# Side-chain requirements of a minibinder against a staphylococcal lactose operon activator

## Sequences and site

The target is the lactose operon transcription activator from Staphylococcus, or possibly one domain of it: MQLLWKKFQKKHIDANLVECGIEVGVPNVGYQYTVIKDAVLHIVTNGEGTFKCQDVEHHLKEGDIFLLKKGETVEYYPSFSNPWTYYWLGVGGKQIINYLNRCQIVDNYVISNEDTSDIKNNYSKCL

The starting design is a 64-residue minibinder: QKIIIILIAIISGDDPDRAERLESIFEKALQSGSDDAEKLLENSGLDEQERFFLYFLYIIFRAQ

Backbone model:
């Protein structure tokens, strides 16, 4: 259930927060579509769920992030018994994909709390 | 904490001064109580997009 939605006017040419919100997952309610927005980051703050992209299935929980990128076909749905809550950030701009790729996060569509492989090192490359 | 740095870097783009400013303001907000954090962001000199971005991160990670 989506509880908050806010949109912003573009102010920066390179990268912008375009919209954001929160969703409380409902068992048996998921999504499957081809992404139209430039990029959407999802931050899981409670519970669990499944994210599928490029025929790879990820089980995600509190502290995990998954990324929707324009043109990719995705499916994601909450755990039936412990449905996730996530905040989501729609980001856009001419350079947004380049900035996302420069950070070199695991698989370019999931950041796991358990994968701590020198995020500081990757952060330096983003600046 | 590492995730916060990455998210700020993405929004800041190729502007390291913007990234440093956002990180500094966010760290101060984390040290505050919730009402003080909102006031700090409102008085920060950031634009609406930047203020809401940091407030949104604060809500997500304040208990972390």

Everything said here about binding, structures and outcomes alike, rests on computational prediction rather than measurement.

The site centres on target strands that present F8, L17, C20, Y87 and L89, bordered by a loop carrying Q9, K11 and H12 and a helix carrying Y99, L100 and R102. Binder helix 4 lies across the strands, while helix 1 initially reaches target I65, L100, I119 and Y123. Each step edits the current lead, the best binder so far.

## Helix 4 and the target loop

Step 1 changes Q to F at position 49, and predicted affinity is severely compromised. Binder Q49, in helix 4, hydrogen-bonds to target N16 and to the backbone of Q9 and L17. The variant has no reliable placement on the target, plausibly because a phenyl ring can make none of these bonds.

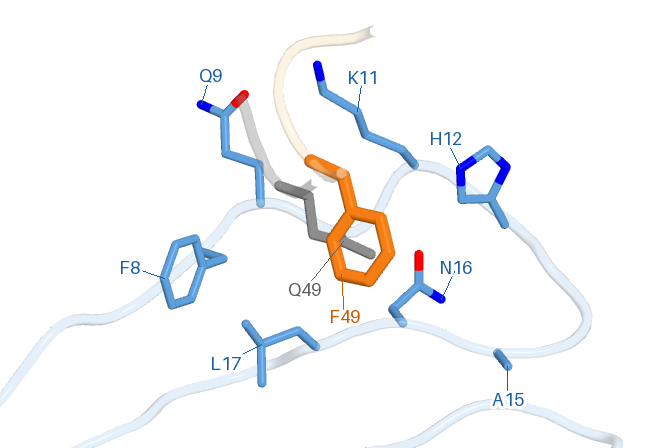
Q to F at position 49, with the old side chain gray, the new one orange, and target residues including Q9, N16 and L17 blue. Dashes in these pictures mark polar contacts in a single prediction; the discussion ignores those that don't recur across predictions.

## The two contact helices and their neighbouring loops

Step 2 combines I to F at position 6 with Y to F at position 55, and the variant ranks far below the current lead for predicted binding. Binder I6, in helix 1, rests against target I119, whereas Y55 in helix 4 has no consistent partner. No dependable complex emerges. The ring at position 6 may be too bulky, but neither edit is tested alone.

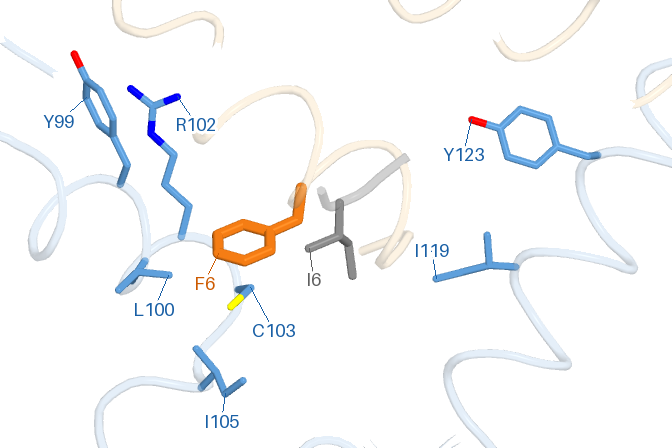
I to F at position 6, with target L100, I105, I119 and Y123.

In step 3, I to Q at position 3 with G to F at position 13 sharply lowers modelled binding. Beforehand, binder I3 in helix 1 meets target I65, and the loop residue G13 grazes target Y99 and C126. Afterwards the binding mode is uncertain, which could reflect lost hydrophobic contact, lost glycine flexibility, or both.

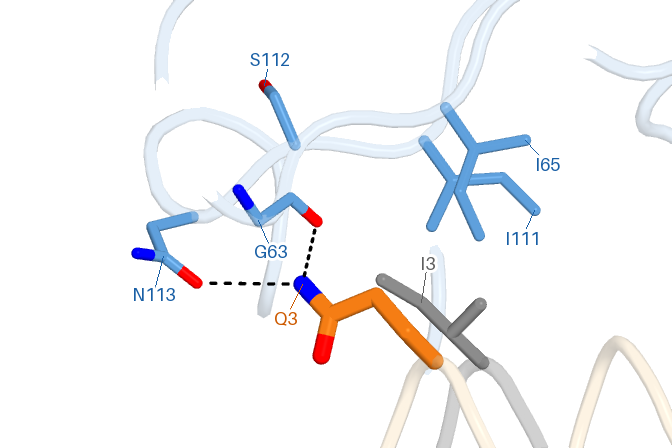
I to Q at position 3, with target G63, I65 and I111.

Step 4 pairs F to Y at position 52 with F to V at position 53, and expected affinity is compromised. In helix 4, binder F52 covers target K6, F8 and C20, and F53 leans on target L17. The variant cannot be placed with confidence. Valine's short reach and modest helix propensity are possible causes.

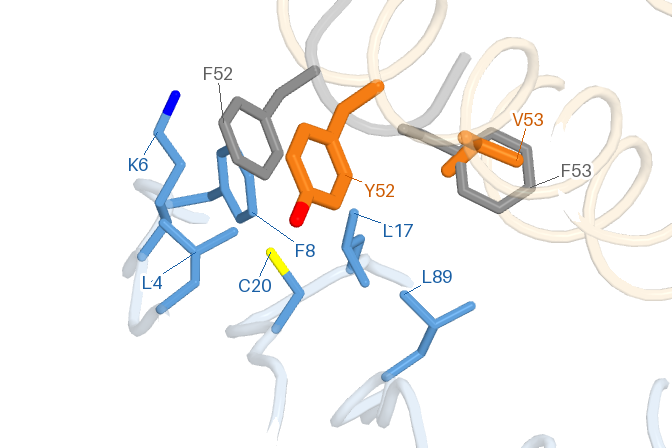
F to Y at position 52 and F to V at position 53, with target K6, F8, L17 and C20.

Step 5, D to E at position 14, ranks far lower than the current lead for computed binding. From its loop, binder D14 forms a salt bridge with target R102 and a hydrogen bond with Y99. Glutamate keeps the charge yet yields no convincing complex, suggesting that side-chain length matters here.

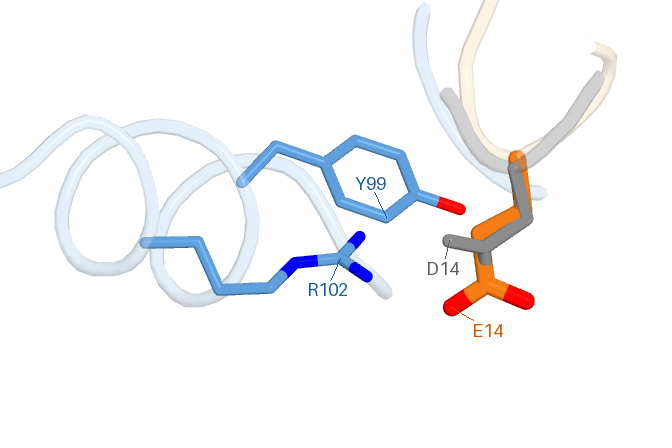
D to E at position 14, laid onto the earlier design's pose, with target Y99 and R102.

In step 6, I to V at position 10 with F to Y at position 52 raises predicted binding. Binder V10, in helix 1, keeps the contact with target L100, and Y52 retains target K6 and F8 but releases C20. Binder I6 gains target I105, binder I11 gains target N16, and binder D14 comes near the like-charged target D14. These mixed changes do not clearly explain the gain or assign it to either edit, although the result casts suspicion on valine in step 4. Both edits are carried forward.

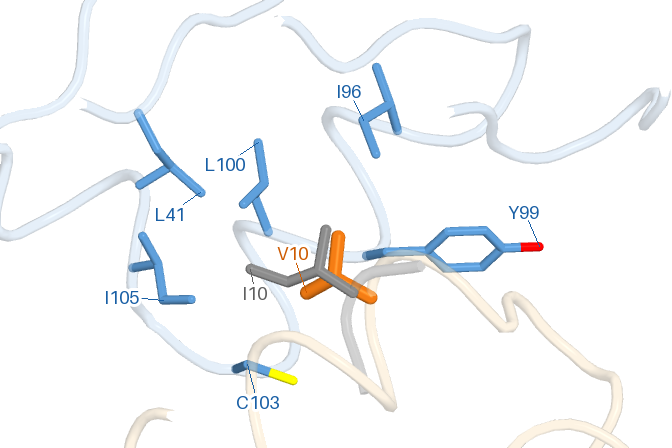
I to V at position 10, with target I96, Y99 and L100.

Step 7 joins A to I at position 9 with D to Q at position 47, leaving modelled affinity heavily compromised. Binder A9, in helix 1, sits against target Y123, and the loop residue D47 hydrogen-bonds to target H12. The variant finds no well-defined position. Crowding at position 9 and loss of charge near target K11 and H12 are both candidate explanations.

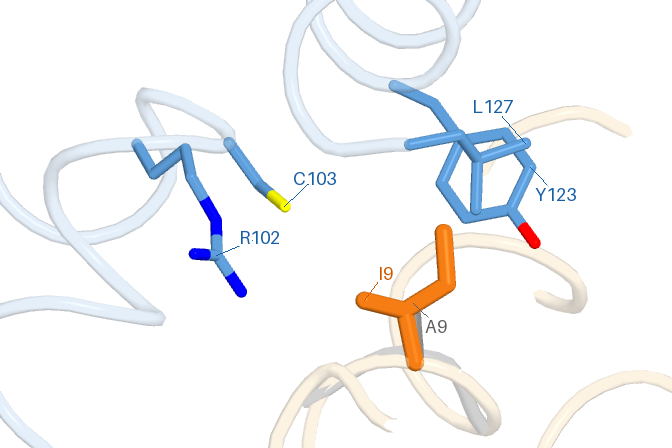
A to I at position 9, laid onto the earlier design's pose, with target C103, Y123 and L127.

Step 8, Q to M at position 49, falls far below the current lead in predicted binding. Methionine still touches target F8 and L17 but gives up the hydrogen bonds to Q9, N16 and L17. Binder D47 trades its bond to target H12 for a salt bridge with K11, and binder I11 and I60 lose target N16 and T45, respectively. Together with step 1, this implies that hydrophobic contact cannot replace the amide.

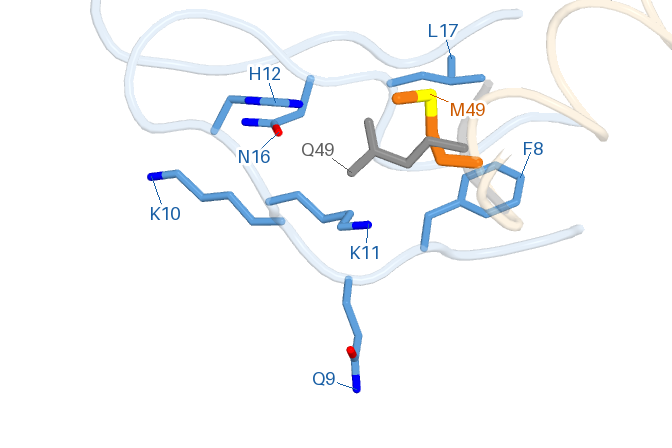
Q to M at position 49, with target F8, Q9, N16 and L17.

In step 9, A to V at position 9 lowers computed binding. The side chain moves from target Y123 to C126, and binder E23 loses its hydrogen bond to Y123, although binder L7 picks up target L41. A branched residue seems to fit this spot poorly, which is consistent with step 7.

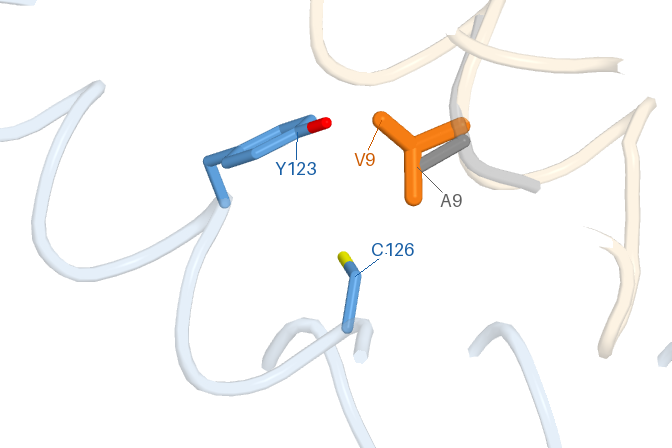
A to V at position 9, with target Y123 and C126.

## The strand face and its margins

Step 10 changes D to L at position 47 and Q to H at position 49, and expected affinity is greatly compromised. The original residues hydrogen-bond to target H12 and to Q9, N16 and L17, respectively, whereas the variant has no trustworthy pose. Leucine's side chain cannot form such bonds, and histidine, though polar, may not reproduce glutamine's geometry.

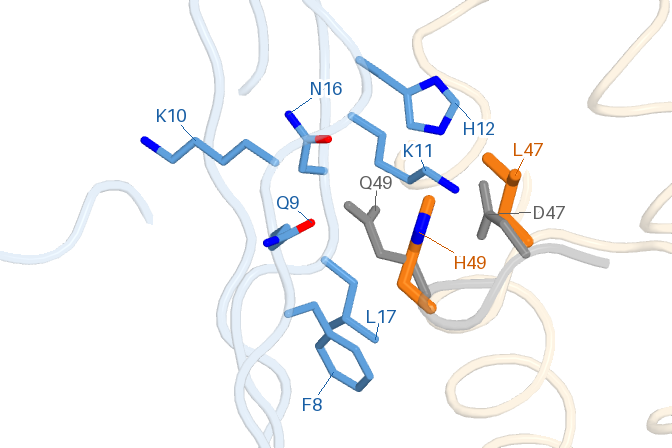
Q to H at position 49 and D to L at position 47, laid onto the earlier design's pose, with target Q9, H12, N16 and L17.

Step 11 combines F to M at position 53 with I to V at position 59, both in helix 4, and ranks far beneath the current lead for modelled binding. Binder F53 only brushes target L17, while M53 engages L17 and L89, and V59 keeps target Y87. However, the binder shifts. Its L7 gains target L89, V10 moves from target L100 to V91, and K2 and I5 lose target K120 and Y123, respectively. These losses may outweigh the added packing.

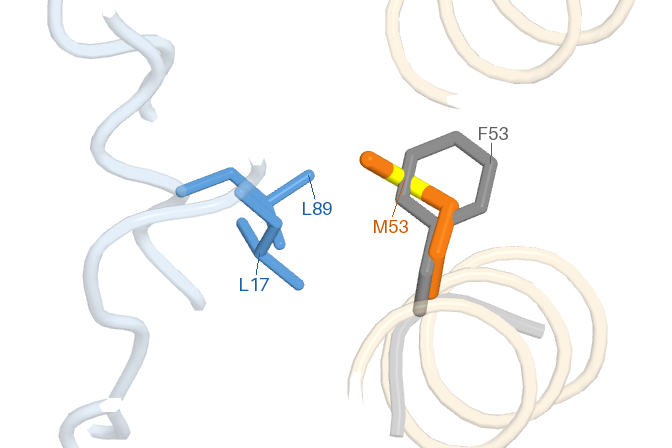
F to M at position 53, with target L17 and L89.

In step 12, I to V at position 5 keeps predicted binding roughly steady. Either side chain reaches target Y123 from helix 1, so the extra methyl group appears dispensable. The current lead retains I5.

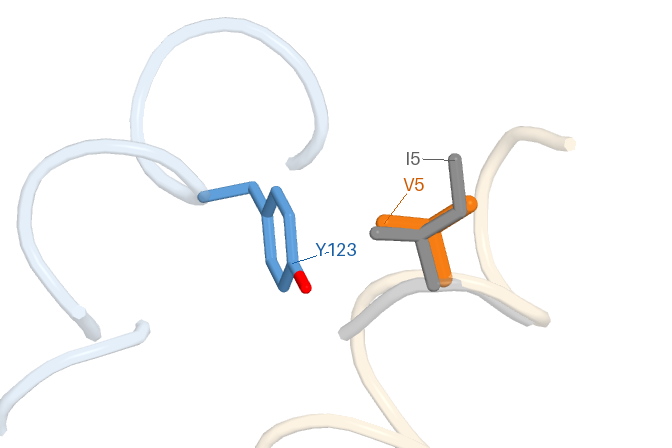
I to V at position 5, with target Y123.

Step 13 changes F to Q at position 53, and computed affinity is greatly improved. Where the ring makes only glancing contact with target L17, glutamine lies against F8 and L17 and hydrogen-bonds to the L17 backbone. The binder also repositions: I3 exchanges target I65 for L41, I6 gains target Y99 and R102, and K2 leaves target T116 and K120. An amide probably suits this spot because it satisfies a backbone group that hydrophobic side chains cannot, though the new pose may contribute too. The edit is carried forward.

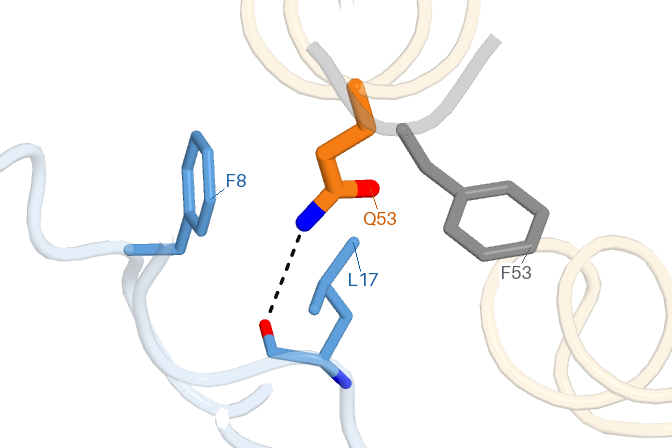
F to Q at position 53, with target F8 and L17.

Step 14, A to V at position 63, ranks about equally with the current lead for expected binding. Neither residue makes lasting contact with the target from this loop near the binder's C terminus, and the edit is not kept.

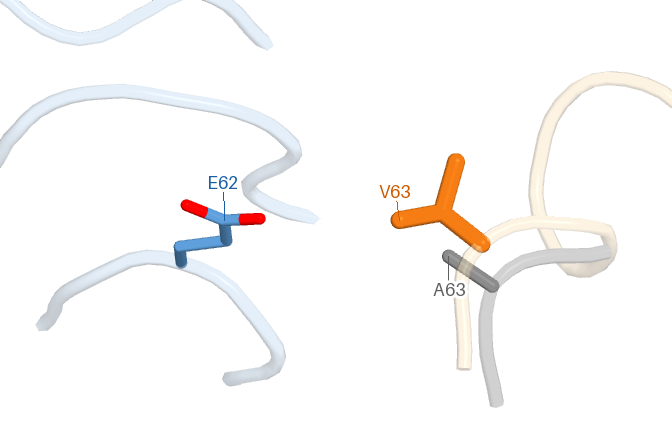
A to V at position 63, with target E62.

In step 15, Q to M at position 53 with F to M at position 56 steeply lowers predicted binding. The edits remove both the amide that bonds to target L17 and the helix 4 ring that spans target L4, C20, G21, I22, Y87 and L89. No reliable arrangement results, and either loss could be responsible.

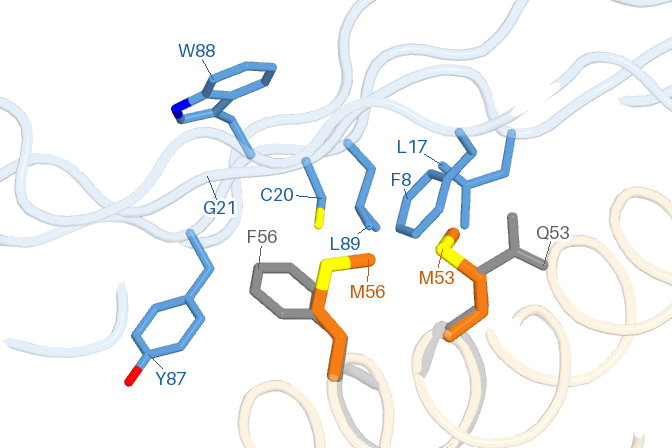
F to M at position 56 and Q to M at position 53, laid onto the earlier design's pose, with target L17, C20, Y87 and L89.

Step 16 changes L to M at position 7, leaving modelled affinity essentially unaltered. Binder L7, in helix 1, contacts target L41 and L89, while methionine contacts L17, L89 and V91. One hydrophobic fit apparently substitutes for another, and L7 stays.

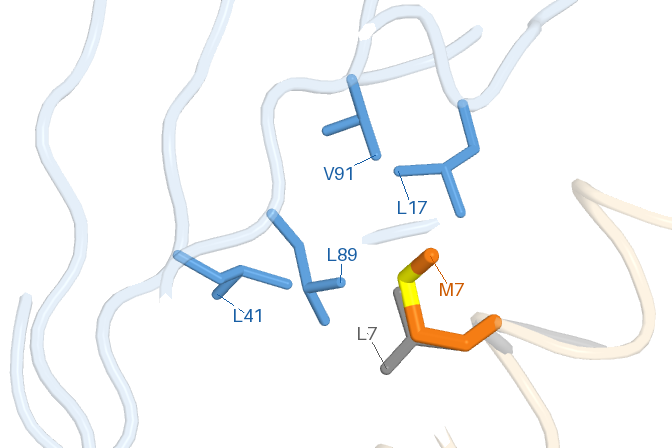
L to M at position 7, with target L17, L41, L89 and V91.

## The interface as a whole

The best design comes from step 13 and carries I to V at position 10, F to Y at position 52 and F to Q at position 53. It ranks far above the start for predicted binding, with a confidently modelled interface. Its sequence is: QKIIIILIAVISGDDPDRAERLESIFEKALQSGSDDAEKLLENSGLDEQERYQLYFLYIIFRAQ

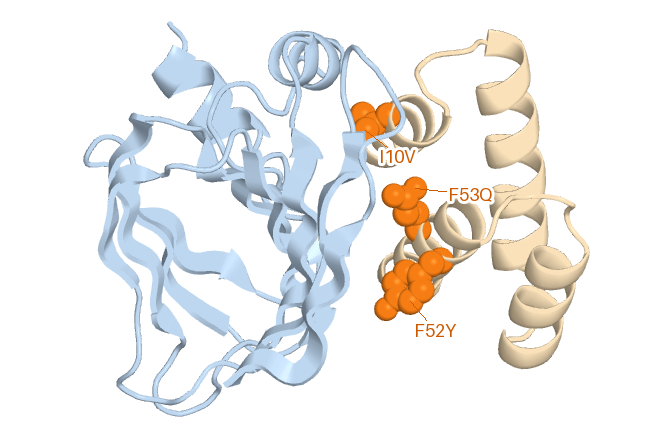
The whole final complex, with the target pale blue, the binder pale orange, and side chains that differ from the start as orange spheres.

The predictions favor a helix 4 that combines backbone hydrogen bonding with hydrophobic cover. Glutamines at binder positions 49 and 53 bond to the backbone of target Q9 and L17, respectively, and an aromatic residue at 52 lies against target K6 and F8. Binder F56, L57, I59 and I60 cover the patch around target Y87 and L89, although none is tested alone.

Along helix 1, the models favor aliphatic residues at positions 3, 6, 7 and 10 and a small alanine at 9, with valine at 10 supported only alongside tyrosine at 52. In the loops they favor aspartate at 14, facing target R102, and more tentatively at 47, facing target K11. Conservative edits at 5, 7 and 63 make little predicted difference.

The predictions argue against hydrophobic residues at 49 or 53, branching at 9 and a longer acid at 14. Where this target offers its backbone, they prefer a hydrogen-bonding amide to additional nonpolar bulk.